Q: The target is a Bacteroides protein containing the C-terminal domain of the chromosomal replication initiator DnaA.

Target sequence: MNKIIKTVCSHFYMTEGKLKRKTRKREVVLPRQIVMYLAVKHTKLSTDEIGGSLGKSRMTALYSFYKIRDLMKIDKQLEEQVKDMEEELYGR

Starting minibinder: SPSRLERAFERIYRLMVEYGMPELAEPFLAEFRSLSSDADKAELLREGQAVVRAEKRAQELGDPYAGD

Folding the sequences together gives this model.
Amino acid sequence: MNKIIKTVCSHFYMTEGKLKRKTRKREVVLPRQIVMYLAVKHTKLSTDEIGGSLGKSRMTALYSFYKIRDLMKIDKQLEEQVKDMEEELYGR
Amino acid sequence: SPSRLERAFERIYRLMVEYGMPELAEPFLAEFRSLSSDADKAELLREGQAVVRAEKRAQELGDPYAGD
């Protein structure tokens, strides 16, 4: 979780404290959803553990995974951003 | 009562499907069945309802980026 959070925060030029704030502003919600997407896709952590690291439920973690997966199909900029972060974290 | 929890579950499950989230509805069902306490089930139901509200807001605003 920590490496994923740091990579996403670096990409979006924000602190981990800002990422974890209780807000519905797109500028914070989208990076938070990307963290949960990367964690569900690339780690063996449970969705309860993934959600819990950001103060969110397992249902929120699952929702965020599906939301980002589906948005990437229609938003090429988002897809490129997520793929760049994946390459930084896990290499190709 | 367990019947009240089951009725709330069915309503939220149906809403998940109606809002186009069948892939979320399946693990929601699996988790509801796996939990042994009414308190844990009630918490899961609150979490499911929050997700339904978030997706409903996104669809009503016409903004798929509207958040949780």

A: All structures and outcomes here are computed predictions for the interface, not measurements.

Q: What does E23R+E47Y do? Binder Glu23 touches target Tyr66 and forms a salt bridge with Arg69, while binder Glu47 lies against target Ser57 and Met59.

A: The mutant scores far below the starting design, which remains the template. It has no reliable predicted placement. Arginine might repel target Arg69, but either mutation could be responsible.

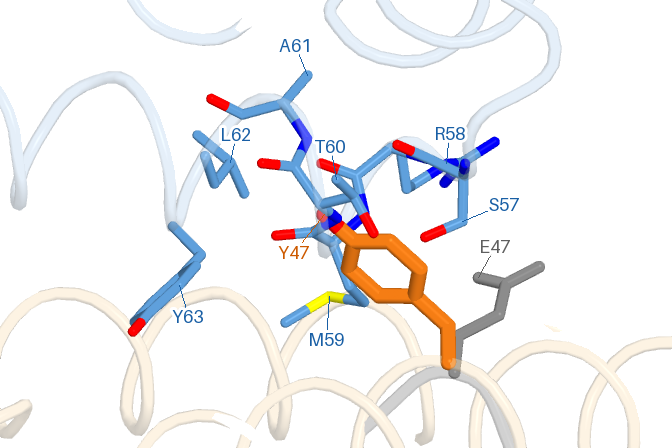
E47Y is overlaid on the earlier pose near target Ser57 and Met59, with the old side chain gray, the new orange and target residues blue. Dashes in these pictures mark polar contacts in a single prediction; the description keeps to bonds found in a majority of the models.

Q: And Y65F+G67A, in the binder's tail? Tyr65 rests on target Arg26, Leu30 and Leu71 and hydrogen-bonds to Asp75; Gly67 grazes target Val29.

A: The pair is predicted to be beneficial and enters the template. Phe65 keeps the packing without the hydrogen bond, Ala67 brushes target Val29, Gln33 and Tyr63, and binder Pro64 loses a backbone hydrogen bond to target Lys67. These contacts leave the gain unexplained.

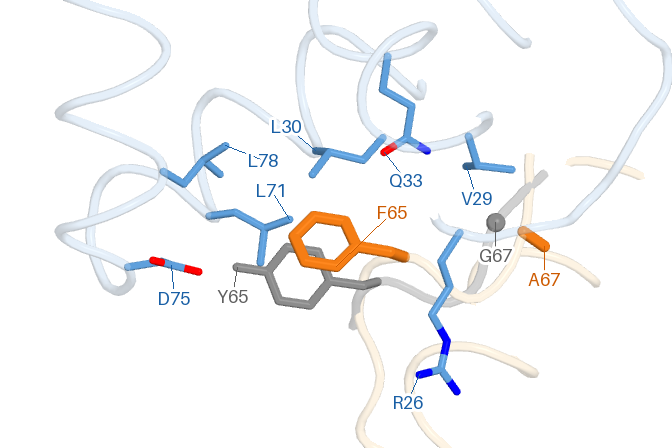
Y65F+G67A is shown with target Arg26, Val29, Leu30, Leu71 and Asp75.

Q: What about E23M+R57E+D63Q? Glu23 pairs with target Arg69, Arg57 sits near the like-charged target Arg24, and Asp63 pairs with target Arg26.

A: It is inferior by the score, so the template stands. Glu57 gains a salt bridge to Arg24, but the other two pairings vanish, Met23 keeping only target Tyr66. Binder Phe65 also leaves target Leu30 and Leu71. The losses probably outweigh the new bridge.

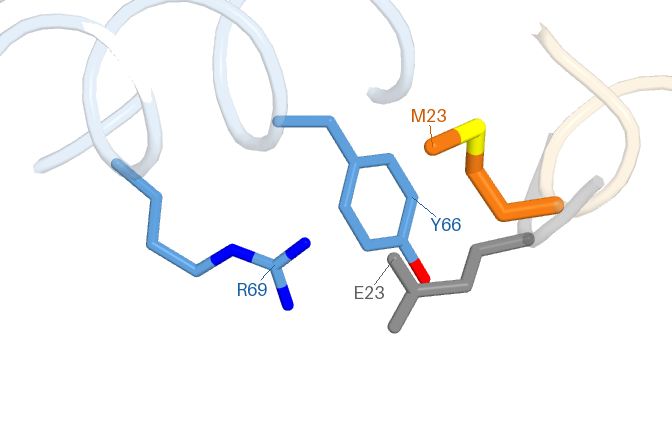
E23M is shown beside target Tyr66 and Arg69.

Q: How does L24V+F28R fare? In the binder's second helix, Leu24 touches target Leu62 and Phe28 touches target Met59.

A: The calculation strongly disfavors it and finds no dependable pose. A shorter side chain and a new charge plausibly both suit this hydrophobic patch poorly.

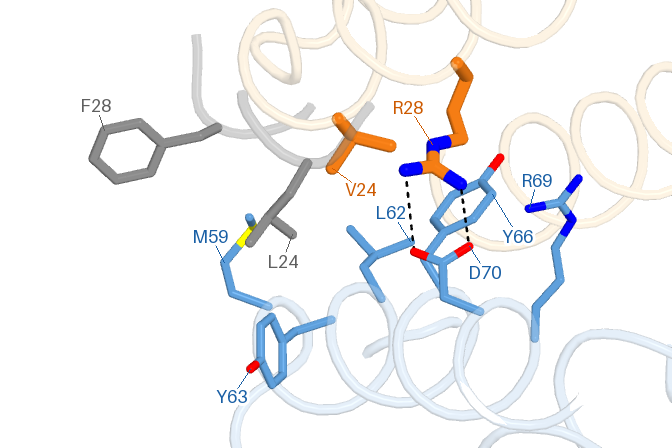
L24V+F28R is shown with target Met59, Leu62, Tyr63 and Tyr66.

Q: Pro27, in the same helix, also lies against target Leu62. What happens with P27Q?

A: It scores above the template and is carried forward. Gln27 still meets Leu62, and binder Leu24 now reaches target Tyr66. Proline cannot donate a backbone hydrogen bond, so replacing it may let the helix settle better.

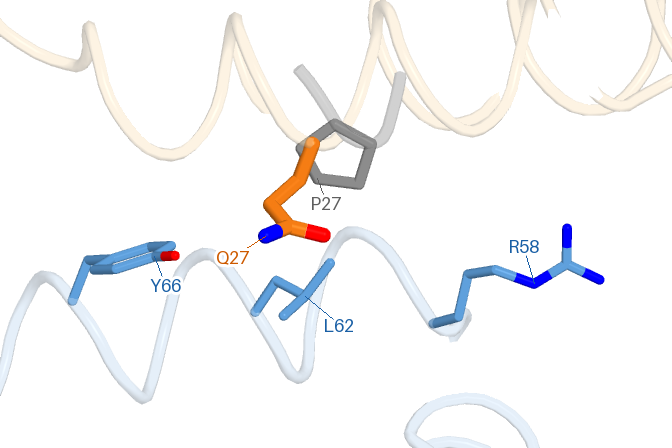
P27Q is shown near target Arg58, Leu62 and Tyr66.

Q: And L24F+R57G? Leu24 now nestles among target Met59, Leu62, Tyr63 and Tyr66, and Arg57 still faces target Arg24.

A: This mutant falls far below the template. Phe24 has the same neighbors, Gly57 makes no lasting contact, and binder Gln27 loses target Leu62. The ring may crowd the site, or glycine may loosen the third helix.

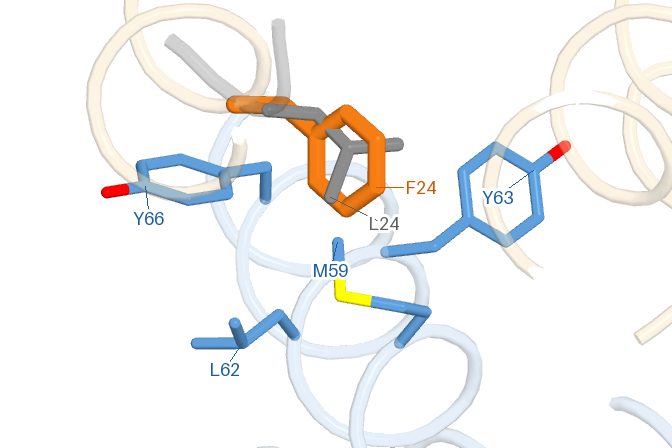
L24F is shown among target Met59, Leu62, Tyr63 and Tyr66.

Q: What does A8E+E31L+R57E do? Ala8 has no steady target contact, Glu31 forms a salt bridge with target Arg58, and Arg57 is near target Arg24.

A: It is far superior by the score and becomes the template. Glu8 stays off the interface, Leu31 lies against Arg58, and Glu57 pairs with Arg24, while binder Asp63 loses its bridge to target Arg26. Relieved repulsion and leucine packing along arginine's carbon chain could both help, though neither is isolated.

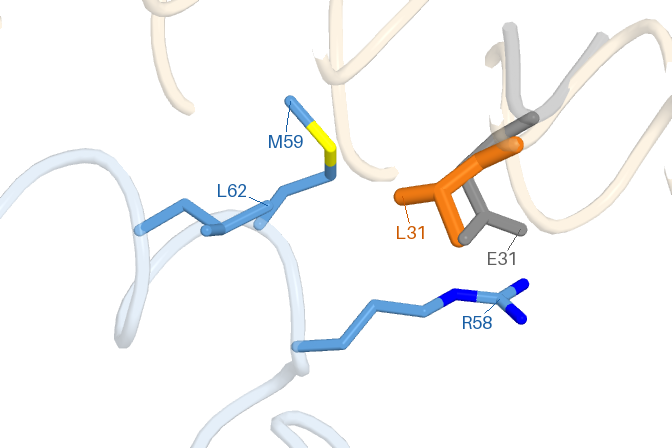
E31L is shown with target Arg58, Met59 and Leu62.

Q: What about M16Y+L24I+D68E? Met16 grazes target Met59, and Leu24 occupies its hydrophobic patch. Asp68 touches target Val29 and Gln33 and pairs with Arg32 and Lys56.

A: It is predicted to be strongly deleterious. Tyr16 settles against Met59, but Ile24 keeps only target Tyr63 and Tyr66, and Glu68 has no stable partner. Binder Pro64 and Phe65 also lose target Leu71, suggesting a poorer fit for both helix and tail.

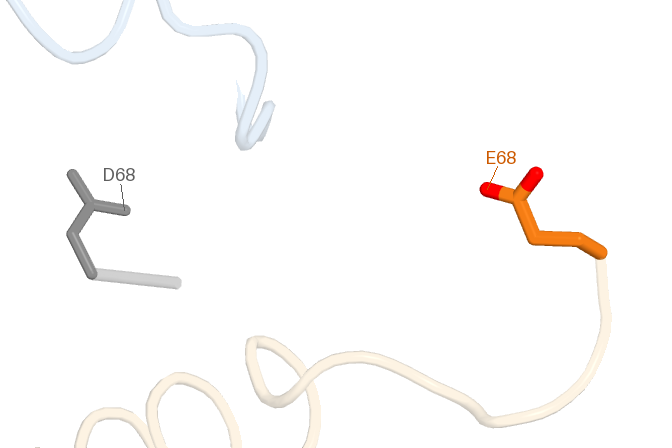
D68E is shown with the old binder overlaid on the new pose and no target residue near enough to draw.

Q: And the reversal F65Y+A67G? Phe65 rests on target Arg26, Leu30 and Leu71, and Ala67 now touches target Arg24.

A: It is predicted to be neutral, and the template stays. Tyr65 regains its hydrogen bond to target Asp75, and the Gly67 backbone bonds to target Gln33. The pair's earlier advantage may depend on the surrounding sequence.

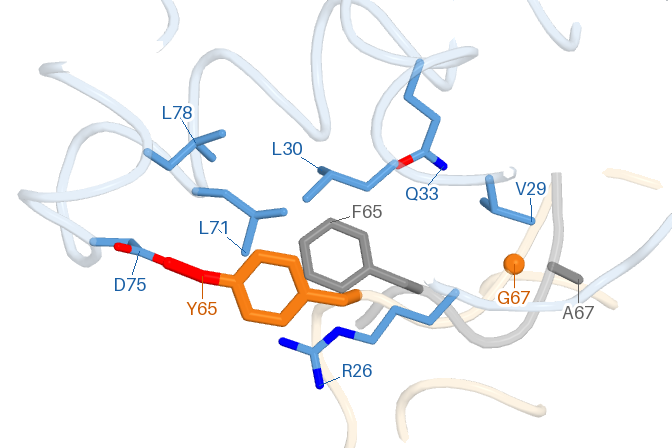
F65Y+A67G is shown with target Arg26, Gln33, Leu71 and Asp75.

Q: What does L24P do alone, given that Leu24 contacts target Met59, Leu62, Tyr63 and Tyr66?

A: It scores far below the template. Pro24 retains only Tyr66, which binder Gln27 no longer touches. Proline probably covers too little of the patch and may distort the helix.

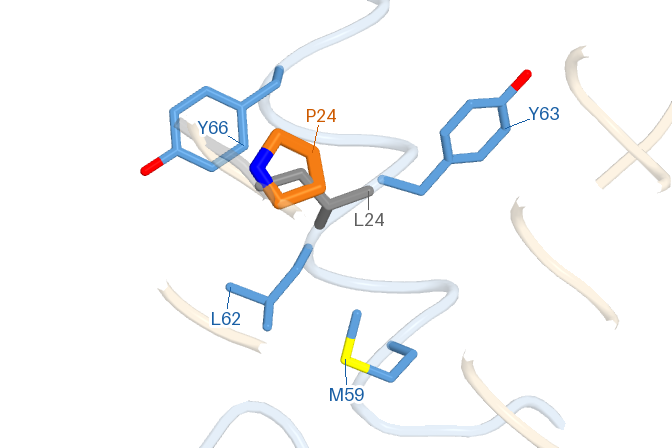
L24P is shown with target Met59, Leu62, Tyr63 and Tyr66.

Q: How about E57L+D68N? Glu57 forms a salt bridge with target Arg24, as Asp68 does with target Arg32 and Lys56.

A: The mutant is about level with the template and is not kept. Leu57 has no steady contact, and Asn68 moves against target Tyr63. Those bridges seem dispensable, unless the new contact compensates.

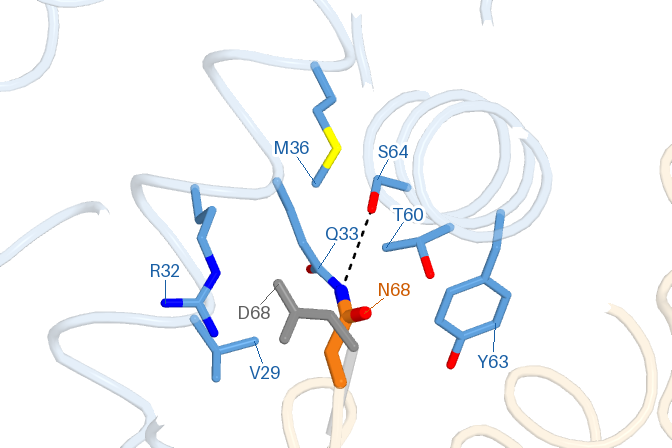
D68N is shown near target Val29, Arg32, Gln33 and Tyr63.

Q: And L44Y+A66I? Leu44, in the third helix, touches target Met59, while Ala66 skims target Arg24.

A: The pair is heavily disfavored by the calculation. Tyr44 contacts target Arg58 and Met59, and Ile66 brushes target Arg24 and Tyr63. Binder Asp63 regains its bridge, while Asp68 loses target Val29. Tyrosine may be too bulky here, but the contacts give no clear cause.

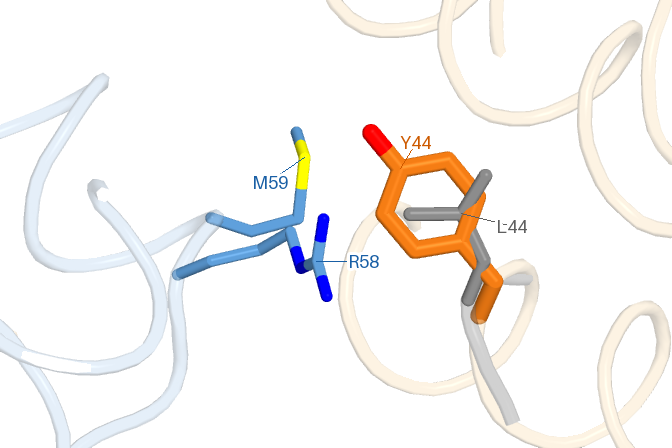
L44Y is shown beside target Arg58 and Met59.

Q: What about L24F+F28Y+A66V? Leu24 sits in its patch, Phe28 meets target Met59, and Ala66 skims target Arg24.

A: It is far inferior by the score, although all three positions keep their partners. The larger residue at 24 or the hydroxyl at 28 may fit poorly around Met59.

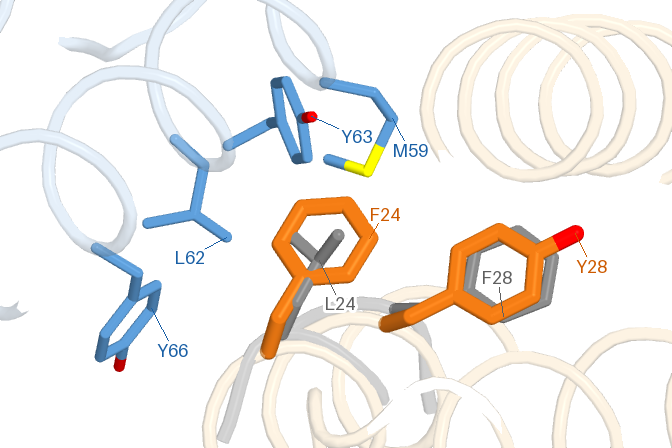
L24F+F28Y is shown with target Met59, Leu62, Tyr63 and Tyr66.

Q: How does L24K+A67S fare? Leu24 covers the same patch, and Ala67 lies against target Arg24.

A: It is predicted to be highly deleterious, and its placement is uncertain. Burying lysine's charge is the likelier cause, though serine is not tested separately.

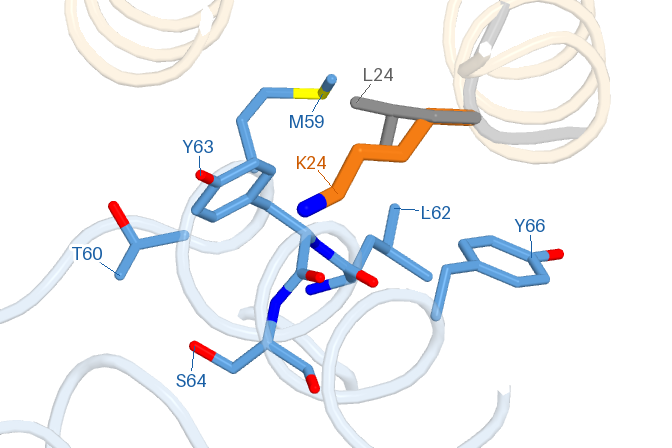
L24K is overlaid on the earlier pose near target Met59, Leu62, Tyr63 and Tyr66.

Q: And E60R+F65Y? Glu60 has no regular target partner; Phe65 touches target Arg26, Leu30 and Leu71.

A: The calculation shows no real preference, so the template holds. Arg60 stays free, Tyr65 bonds to target Asp75, and binder Glu57 loses its bridge to target Arg24. These polar contacts may be minor or may cancel.

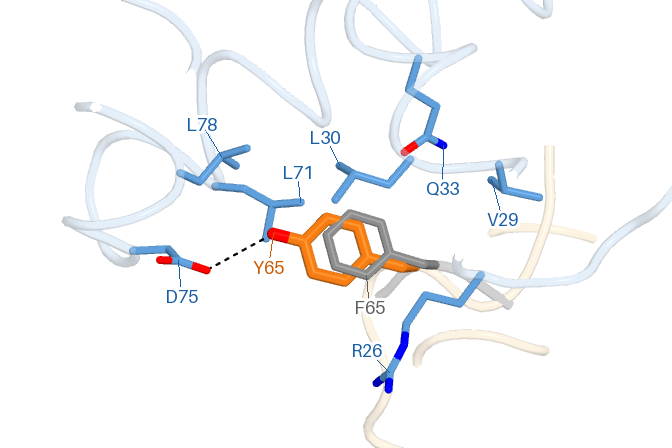
F65Y is shown with target Arg26, Leu30, Leu71 and Asp75.

Q: Met21, in the loop before the binder's second helix, rests on target Tyr63. What does M21Q do?

A: It scores far below the template. Gln21 only grazes target Tyr63, Tyr66 and Lys67. A polar amide seems a poor substitute for methionine against the aromatic ring.

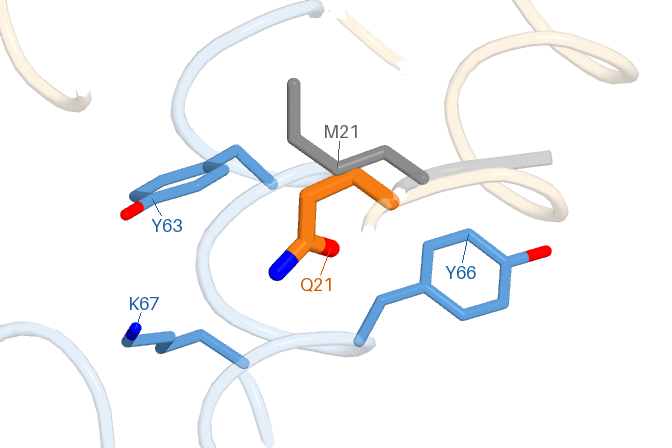
M21Q is shown near target Tyr63, Tyr66 and Lys67.

Q: What about P22R+L61N+F65Y? Pro22 and Leu61 lack steady target contacts, and Phe65 sits on target Arg26, Leu30 and Leu71.

A: It is predicted to be neutral and is not adopted. Arg22 and Asn61 find no partners, and Tyr65 again bonds to target Asp75. Binder Ala66 gains target Gln33 and Tyr63 while Pro64 loses target Leu71, perhaps an even trade.

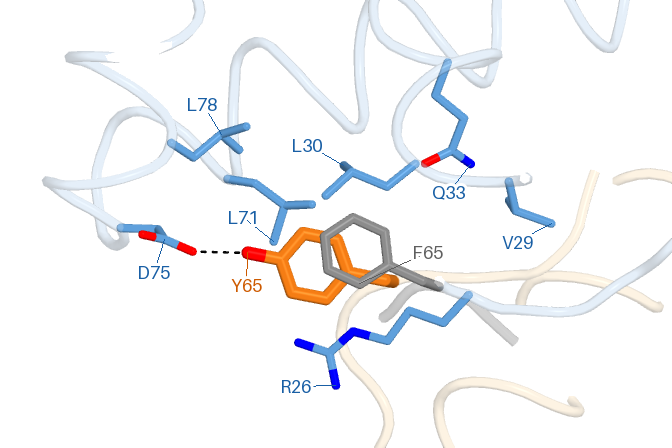
F65Y is shown among target Arg26, Leu30, Leu71 and Asp75.

Q: Which design is best overall?

A: The template carrying A8E+P27Q+E31L+R57E+Y65F+G67A, which scores far above the start.

Its sequence is: SPSRLEREFERIYRLMVEYGMPELAEQFLALFRSLSSDADKAELLREGQAVVRAEKEAQELGDPFAAD

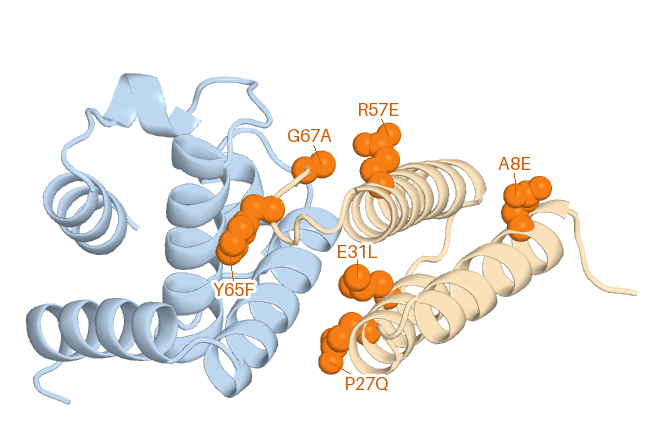
The final complex shows the target in pale blue, the binder in pale orange and side chains changed from the start as orange spheres.

Q: What does this target want from a binder?

A: The predictions favor close-fitting hydrophobic cover of target Met59, Leu62, Tyr63 and Tyr66. Single mutations support methionine at binder position 21, leucine at 24 and glutamine over proline at 27. Binder Phe28, Leu44 and Val51 complete that surface, with Leu31 against target Arg58.

Around it, the best design sets binder Glu23, Glu47 and Glu55 against target Arg69, Arg58 and Lys67. Near target Arg24, avoiding a positive charge at binder position 57 may matter more than making a salt bridge. In the tail, position 65 accepts phenylalanine or tyrosine.

The predictions argue against a polar residue at 21 and against replacing Leu24, since every mutant altered there scores far lower. Charged or bulkier residues around target Met59 also look unfavorable, though that evidence comes only from combined mutations.